Designing an antibody Fv against a DUF309 protein

The target is a DUF309 domain-containing protein from Shouchella, or possibly one domain of it.

Target sequence: MYKQRYLDFLYYFHAKRDYFECHEVLEAEWKSVPKDKRASYWVTLIQLAVALYHERRGNIKGAAILYRRLLKRVPAEANALYELGINARALKQDMKARLAHLGSSCFEDYNLPLWDTALLAACQRHAGKSWCAPSNLADAQLIHKHILRNRNGQ

Starting Fv: VH: QVQLVQSGAEVKKPGSSVKVSCKASGGSSTDGYISWVRQAPGQGLEYLGEVDSDDGMTNYNKKFKGRVTITADKSTSTAYMELSSLRSEDTAVYYCARSLDSDSRVFGTLEYWGQGTMVTVSS VL: DVVMTQSPLSLPVTLGQPASISCRSSQSLLYSEGNNALNWFQQRPGQSPRRLIYKASNRDSGVPDRFSGSGSGTDFTLKISRVEAEDVGVYYCMQNLHPSVTFGQGTKLEIK

Backbone model:
Amino acid sequence: MYKQRYLDFLYYFHAKRDYFECHEVLEAEWKSVPKDKRASYWVTLIQLAVALYHERRGNIKGAAILYRRLLKRVPAEANALYELGINARALKQDMKARLAHLGSSCFEDYNLPLWDTALLAACQRHAGKSWCAPSNLADAQLIHKHILRNRNGQ
Amino acid sequence: QVQLVQSGAEVKKPGSSVKVSCKASGGSSTDGYISWVRQAPGQGLEYLGEVDSDDGMTNYNKKFKGRVTITADKSTSTAYMELSSLRSEDTAVYYCARSLDSDSRVFGTLEYWGQGTMVTVSS
Amino acid sequence: DVVMTQSPLSLPVTLGQPASISCRSSQSLLYSEGNNALNWFQQRPGQSPRRLIYKASNRDSGVPDRFSGSGSGTDFTLKISRVEAEDVGVYYCMQNLHPSVTFGQGTKLEIK
């Protein structure tokens, strides 16, 4: 059984392409426990959303830094990502490919590789035809939403 | 031709650890996964986990989390499985298996198998 | 965990006759267009397992064409069109979609 904030993240990530809300909902989950019990895999998923946010806005250098961090974090957290229904093997290979072609083509949306077919089916039922819809690149309020790194400082 | 050669039989006391080696040859030794599967006497097959020989990324069967460690050494084309806090029910033949498939959407398909290593746990 | 259930568990067969082994998964193994993460293995007496079939229906190199795999989703079948003496052993299905990879209980094939 998956936490509601994680299901909300999957919806924002795949149906709305709203990386600001991805950051907000997972940060809320990450901060819902004492600092010494916070799970690092929520930070990994936040960094993926932030990398895509920067890439979509044309900040290639910022995106590259985050994709390089993800290539270290994903293998280290593979078992936890599998428990979230994410195929960490596929995610690692996708991030390698994305980093290698960064800046040489137009932005393309990314879909998490979900191995849990029941989870995928539930997401598809909830989002309907919006599931994995492309970013609306003409929506300036979506594209330019601010993603806060630290709520205390921003 | 892909071959997997495992280390020899082991006799261990309860509470100790065992480390089994699996040397791979043939194919690309820098690609693919090495998986470990065990078979208790007269029983079926049970997956322990796998390691990506390229970067050391692992996947463990949750049943064995905390007791199993699977590693790979690229320079010698050798994978290792270490099982700690041994119990009598850990008595089994331990197999390594190699998967050369490039389909990242699934786990290893166990295409090639080693000869097996008998591990006996008795007091 | 994904439970893999084989039927029958014991399969006596007359030489030259067909054999059929069923494998059911507690969850769908379909993960892409037409691909299923279901594999079949043979273990002859005293030997290591040998992969026969991957992705439900793809025969490995060197596996006789009398072996075939079929099925999709949750229900899968391994067929041997004409059983030979060398086919004696235990047959296992395995799913490799879920991170906790699981095998069926095994089906022991014997010659009557």
């Amino acid at each position: 059984m998956y936490k509601q904030r994680y299901l909300d993240f999957l919806y924002y990530f795949h149906a709305k392409r709203d990386y600001f809300e991805c950051h907000e909902v997972l940060e809320a989950e990450w901060k819902s426990v004492p600092k010494d019990k916070r799970a690092s895999y929520w930070v990994t998923l936040i960094q993926l959303a932030v990398a895509l946010y920067h890439e979509r806005r044309g900040n290639i250098k910022g995106a590259a830094i985050l994709y390089r961090r993800l290539l270290k974090r994903v293998p280290a957290e593979a078992n936890a990502l599998y428990e979230l229904g994410i195929n960490a093997r596929a995610l690692k290979q996708d991030m390698k490919a994305r980093l290698a072609h960064l800046g040489s083509s137009c932005f393309e949306d990314y879909n998490l590789p979900l191995w849990d077919t029941a989870l995928l089916a539930a997401c598809q039922r909830h989002a309907g035809k919006s599931w994995c819809a492309p970013s609306n690149l003409a929506d300036a309020q979506l594209i330019h939403k601010h993603i806060l790194r630290n709520r205390n400082g921003q | 031709q892909v071959q997997l050669v495992q280390s020899g039989a082991e006799v261990k006391k309860p509470g100790s650890s065992v480390k089994v080696s699996c040397k791979a040859s043939g194919g690309s030794s820098t690609d693919g996964y090495i998986s470990w599967v065990r078979q208790a006497p007269g029983q079926g097959l049970e997956y322990l986990g796998e390691v990506d020989s390229d970067d050391g990324m692992t996947n463990y069967n949750k049943k064995f989390k905390g007791r199993v460690t699977i590693t790979a050494d690229k320079s010698t084309s050798t994978a290792y499985m270490e099982l700690s806090s041994l119990r009598s029910e850990d008595t089994a033949v331990y197999y390594c298996a190699r998967s050369l498939d490039s389909d990242s959407r699934v786990f290893g398909t166990l295409e090639y198998w080693g000869q097996g290593t008998m591990v006996t746990v008795s007091s | 965990d994904v439970v893999m259930t084989q039927s029958p568990l014991s399969l006596p067969v007359t030489l030259g006759q067909p054999a059929s082994i069923s494998c059911r998964s507690s969850q769908s193994l379909l993960y892409s267009e037409g691909n299923n993460a279901l594999n079949w293995f043979q273990q002859r007496p005293g030997q290591s397992p040998r992969r026969l079939i991957y992705k439900a229906s793809n025969r490995d190199s060197g596996v006789p064409d009398r072996f075939s795999g079929s099925g999709s989703g949750t229900d899968f079948t391994l067929k041997i069109s004409r059983v030979e003496a060398e086919d004696v052993g235990v047959y296992y299905c395995m799913q490799n979609l879920h991170p906790s990879v699981t095998f069926g209980q095994g089906t022991k094939l014997e010659i009557k």

The site covers a mostly helical stretch from Val74 to Lys96, along with Pro113, Trp115 and Thr117. Binder residues carry H: for the heavy chain or L: for the light chain, and target residues have no prefix. Numbering is sequential along each chain.

Nothing here rests on a binding experiment; every structure and outcome is predicted. Each design is made from, and compared with, the best so far, called the parent.

1. Problem: What does H:N59V do in CDR-H2? Solution: The score is about level, and the parent stays. Asparagine and valine both rest against Tyr82, suggesting that this contact does not need an amide.

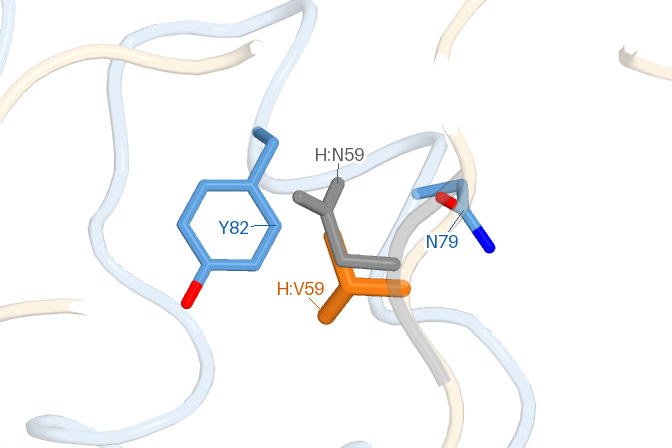
H:N59V near Asn79 and Tyr82, with the old side chain gray, the new one orange and target residues blue. Each close-up shows one of several predicted models, with close polar atoms joined by dashes; the description keeps to bonds found in a majority of the models.

2. Problem: How do H:Y33V, H:D52G, H:R105H and L:L97I fare together? Solution: The design is inferior by the score. H:Val33 only grazes Arg89, which the tyrosine lay against and hydrogen-bonded. H:Gly52 gives up a salt bridge to Lys92, and H:His105 trades one with Asp94 for a hydrogen bond. L:Ile97 fits more closely against Trp115 and Thr117, apparently without making up the difference.

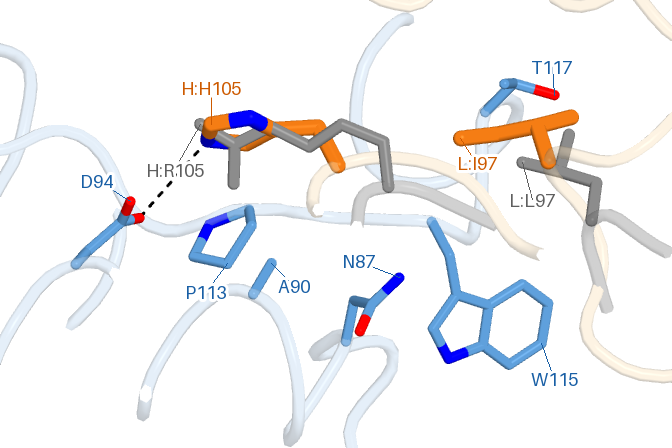
H:R105H and L:L97I, with Asp94, Trp115 and Thr117.

3. Problem: What follows from H:Y33D, H:T58I, H:F107L and L:H98F? Solution: A large predicted loss. In the parent, H:Tyr33 meets Arg89, H:Phe107 meets Tyr82 and L:His98 meets Trp115, while H:Thr58 hardly reaches the target. The new Fv cannot be placed reliably, and no single change can be blamed.

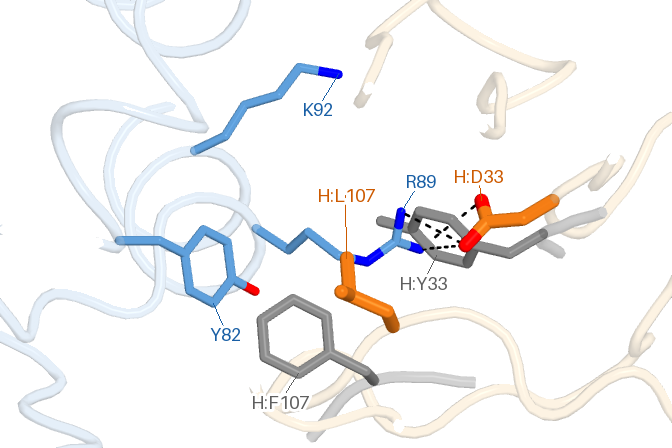
H:Y33D and H:F107L, with Tyr82, Arg89 and Lys92.

4. Problem: What is the effect of L:H98Q in CDR-L3? Solution: The design is superior by the score and becomes the parent. Glutamine lies against Trp115 as histidine did. Its flexible amide may suit this target loop better, but the contacts do not explain the gain.

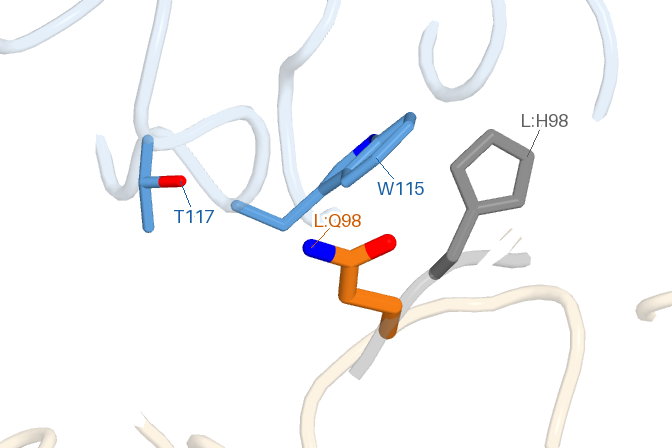
L:H98Q beside Trp115 and Thr117.

5. Problem: What happens with H:E50Q and H:F107S? Solution: Binding is far less likely, by the model. H:Glu50 forms a salt bridge with Arg89, and H:Phe107 touches Tyr82 and Asn87, but neither replacement holds a stable contact. Removing the charge opposite Arg89 is a plausible cause, though it is not tested alone.

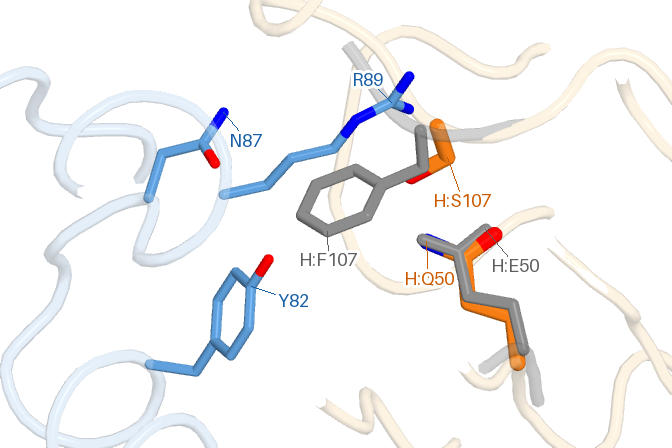
H:E50Q and H:F107S, with Tyr82, Asn87 and Arg89.

6. Problem: How does H:M57N fare in CDR-H2? Solution: It is far inferior by the score. Methionine nestles among Pro75, Ala78, Ala88, Arg89 and Lys92, whereas with asparagine the binding mode becomes uncertain. A short, polar amide probably suits neither the small nonpolar residues nor the hydrocarbon stems of the basic ones.

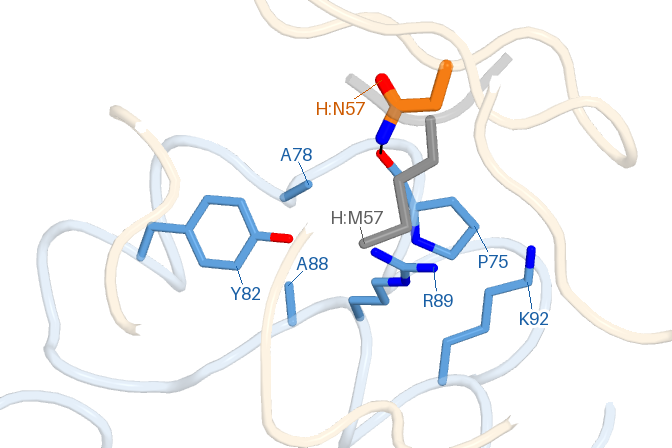
H:M57N among Pro75, Ala78, Ala88, Arg89 and Lys92.

7. Problem: What comes of H:D52G, H:N59S, H:F107I and L:P99S? Solution: The predicted loss is large, and no dependable complex emerges. The changes remove the acid paired with Lys92 and alter three residues that touch Tyr82, including L:Pro99, which also meets Trp115. Their effects cannot be separated.

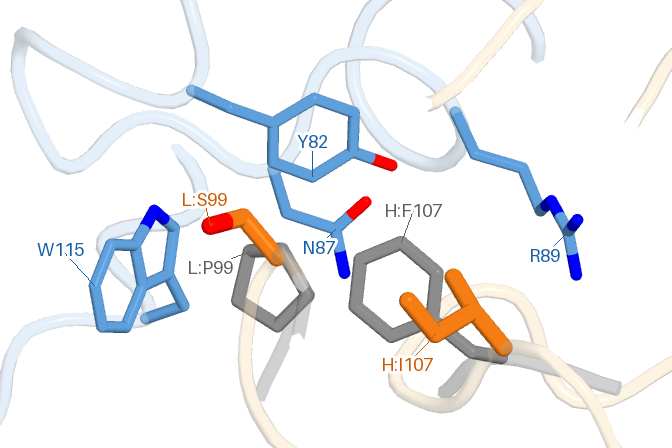
L:P99S and H:F107I, with Tyr82, Asn87 and Trp115.

8. Problem: What does H:F107D do alone in CDR-H3? Solution: The model makes binding much less likely. A ring lying against Tyr82 and Asn87 gives way to a carboxylate, and the Fv's placement becomes doubtful. The cost may come from burying a charge rather than from losing the ring.

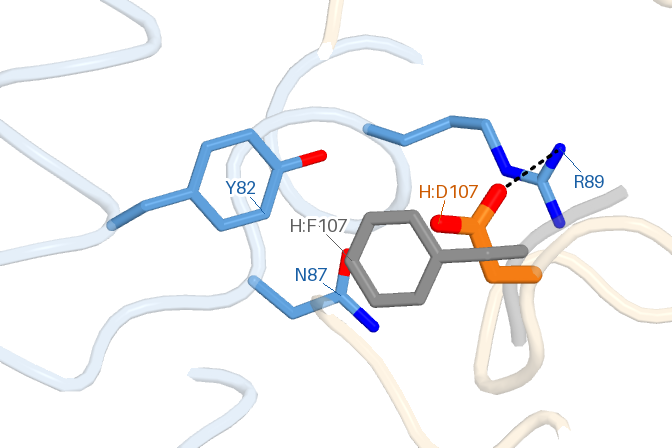
H:F107D near Tyr82, Asn87 and Arg89.

9. Problem: How do H:M57L, H:V106Y, L:L97W and L:Q98I combine? Solution: The design is far inferior by the score. H:Leu57 keeps Pro75, Ala78 and Lys92 but loses Ala88 and Arg89. H:Tyr106 retains the backbone hydrogen bond to Arg89, L:Trp97 newly reaches Asn87, and L:Ile98 stays against Trp115. Elsewhere, H:Thr58 loses its hydrogen bond to Asn79. The two bulky aromatics may shift the fit, but no change is isolated.

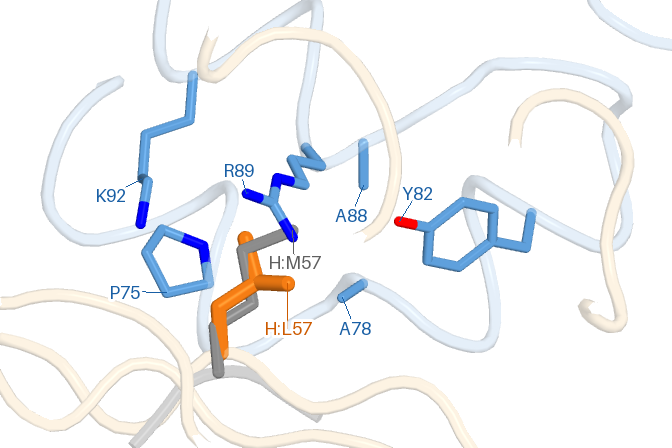
H:M57L, with Pro75, Ala78, Ala88, Arg89 and Lys92.

10. Problem: What is the result of H:R105V in CDR-H3? Solution: A large predicted loss. Valine preserves the backbone hydrogen bond to Asn87 but loses both the Ala90 contact and the Asp94 salt bridge. Arginine's length and positive charge therefore seem to be what this spot rewards.

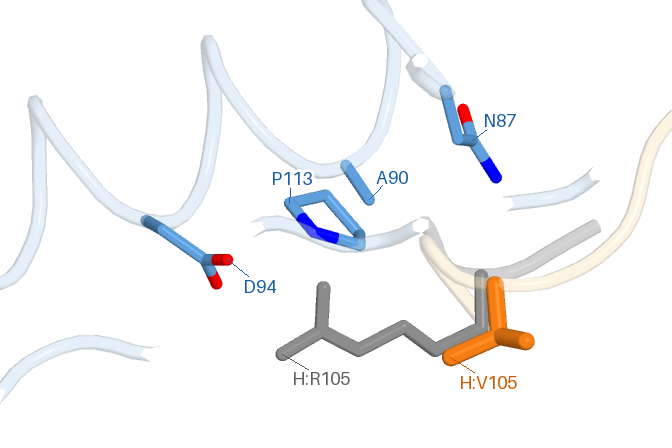
H:R105V near Asn87, Ala90 and Asp94.

11. Problem: What about H:T58Q with H:R105Y? Solution: The design is much less likely to bind, by the model. H:Gln58 drops threonine's hydrogen bond to Asn79. H:Tyr105 touches Ala90 and Pro113 but has no charge to pair with Asp94. As with histidine, ring packing appears to be a poor substitute for that salt bridge.

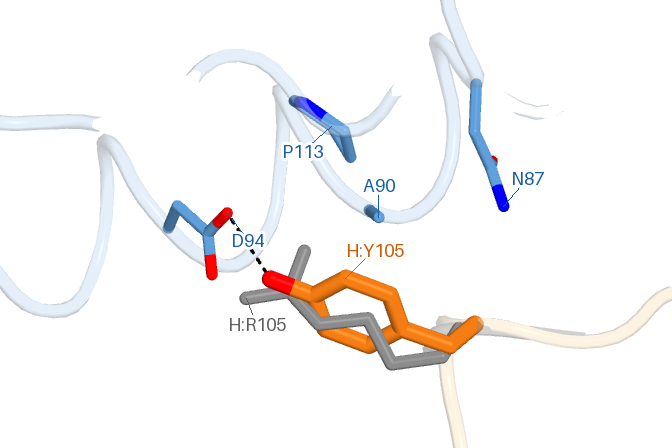
H:R105Y near Ala90, Asp94 and Pro113.

12. Problem: What do H:S104F and H:G108V do in CDR-H3? Solution: They bring a large predicted loss. In the parent, H:Ser104 rests on Gln93 and H:Gly108 brushes Arg89. Larger residues could crowd the helix or reshape the binder's loop, but the new complex is too uncertain to tell.

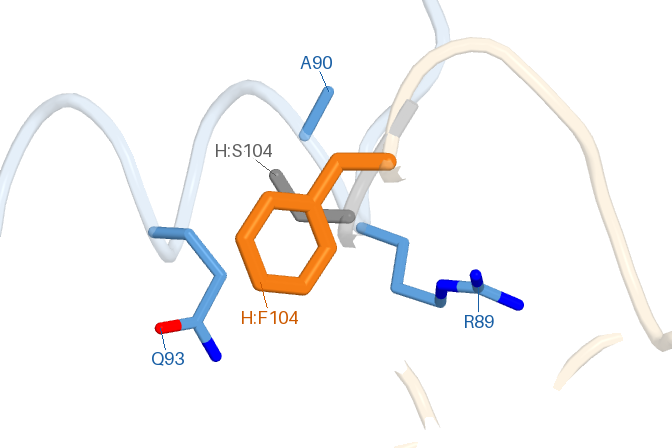
H:S104F beside Arg89, Ala90 and Gln93.

13. Problem: How does the pair H:Y33Q and L:Q98F fare? Solution: It is far inferior by the score, with no trustworthy placement. The changes remove the CDR-H1 ring lying on Arg89 and the amide beside Trp115. Either could be responsible.

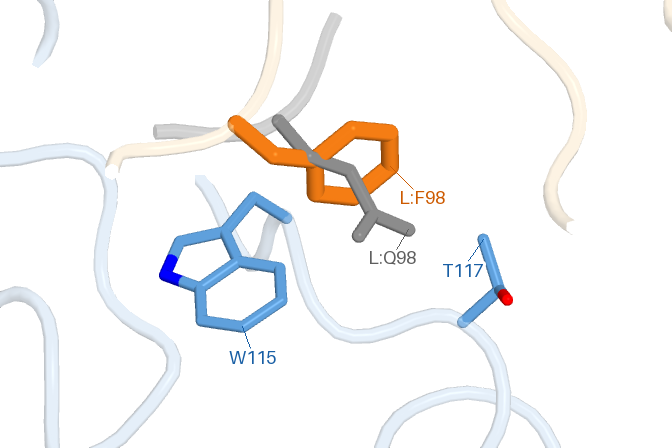
L:Q98F beside Trp115 and Thr117.

14. Problem: What follows from H:M57I and L:Q98L? Solution: Predicted binding is far less likely, and the parent's contacts around Pro75 and Trp115 can no longer be assigned. Isoleucine is nonpolar but branches close to the backbone, so it may fit methionine's place badly. Losing L:Gln98 could equally be the cause.

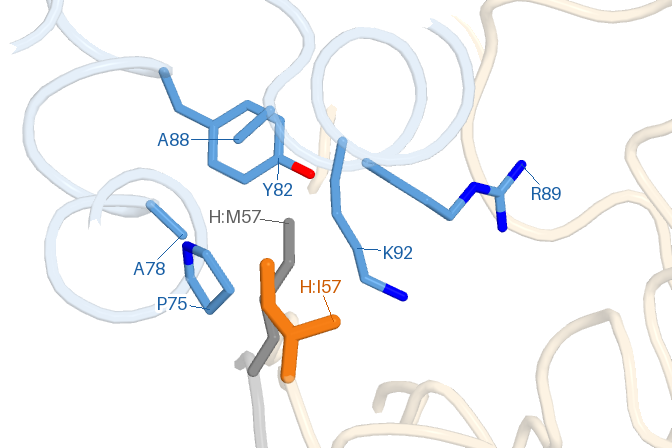
H:M57I among Pro75, Ala78, Ala88, Arg89 and Lys92.

15. Problem: What do L:S32K and L:E33D do in CDR-L1? Solution: They give a predicted gain, and both pass into the new parent. Neither position holds a lasting contact with the target before or after. An effect on charge or loop shape is possible, but the contacts offer no explanation.

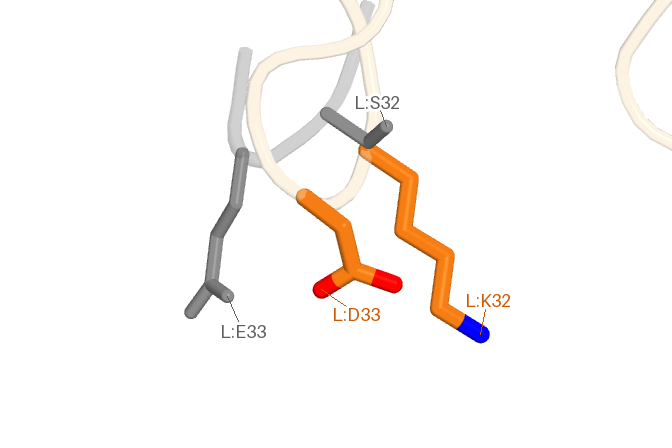
L:S32K and L:E33D, with no target residue near enough to draw.

16. Problem: How do H:S28T, H:M57L, H:V106I and H:F107G fare together? Solution: The design is superior by the score, and all four are carried forward. H:Leu57 keeps all of methionine's partners, H:Ile106 keeps the backbone hydrogen bond to Arg89, and H:Thr28 remains off the interface. H:Gly107 gives up the ring's contacts with Tyr82 and Asn87 and only skims Arg89. Meanwhile H:Ser104 gains a backbone hydrogen bond to Arg89 and H:Arg105 reaches Gln93, although hydrogen bonds to Asn79 are lost. Glycine may let CDR-H3 settle along the helix, but the credit belongs to the set.

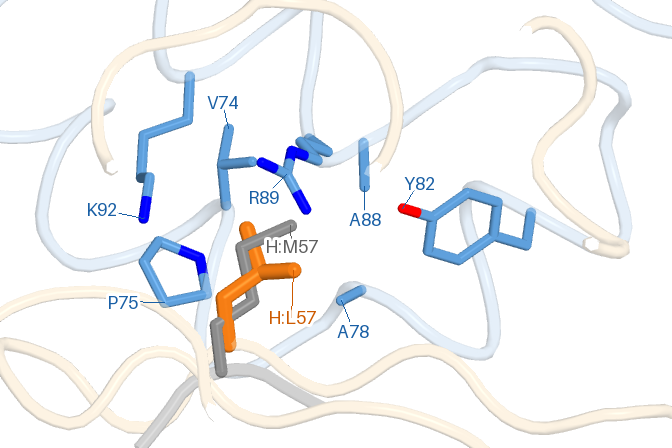
H:M57L among Pro75, Ala78, Ala88, Arg89 and Lys92.

17. Problem: What happens with H:Y33W and H:G107Q? Solution: The score is essentially unchanged, so the parent stays. H:Trp33 still lies on Arg89 but lacks tyrosine's hydrogen bond to Lys92, and H:Leu57 loses touch with Arg89. H:Gln107, like glycine, scarcely meets the target. Another aromatic thus seems acceptable in place of H:Tyr33.

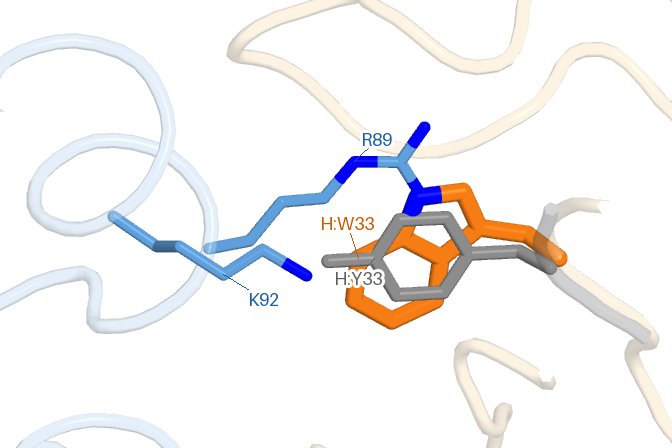
H:Y33W beside Arg89 and Lys92.

Design 16 is the best overall, far superior to the start by the score and with a confidently predicted interface. It carries H:S28T, H:M57L, H:V106I, H:F107G, L:S32K, L:E33D and L:H98Q.

Final Fv: VH: QVQLVQSGAEVKKPGSSVKVSCKASGGTSTDGYISWVRQAPGQGLEYLGEVDSDDGLTNYNKKFKGRVTITADKSTSTAYMELSSLRSEDTAVYYCARSLDSDSRIGGTLEYWGQGTMVTVSS VL: DVVMTQSPLSLPVTLGQPASISCRSSQSLLYKDGNNALNWFQQRPGQSPRRLIYKASNRDSGVPDRFSGSGSGTDFTLKISRVEAEDVGVYYCMQNLQPSVTFGQGTKLEIK

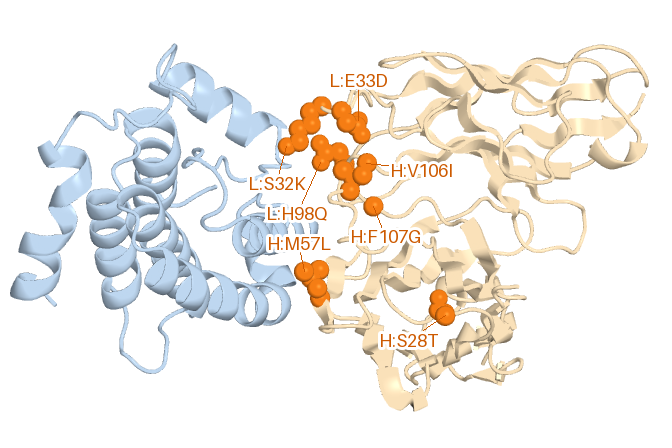
The final complex, with the target pale blue, the binder pale orange and side chains that differ from the start as orange spheres.

The predictions favor a binder that complements the charges on the target's helix: H:Glu50 opposite Arg89, H:Asp52 and H:Asp55 opposite Lys92, and H:Arg105 opposite Asp94. Of these, only the arginine is tested alone. They also favor an aromatic at H:33 against Arg89, and methionine or leucine at H:57 in the patch around Pro75, Ala78 and Ala88. At Trp115 they prefer L:Gln98, which hydrogen-bonds to its backbone in the final model, while L:Pro99 spans Trp115 and Tyr82.

CDR-H3 adds backbone hydrogen bonds to Arg89 and Gln93 and needs no ring at H:107, where glycine or glutamine serves in the final setting. H:59 accepts asparagine or valine. The clearest things to avoid, by the model, are a short polar residue at H:57, aspartate at H:107 and replacing H:Arg105. Added bulk at H:104 and H:108, nonaromatic residues at H:33 and hydrophobic ones at L:98 also look unfavorable, though each is seen only alongside other changes.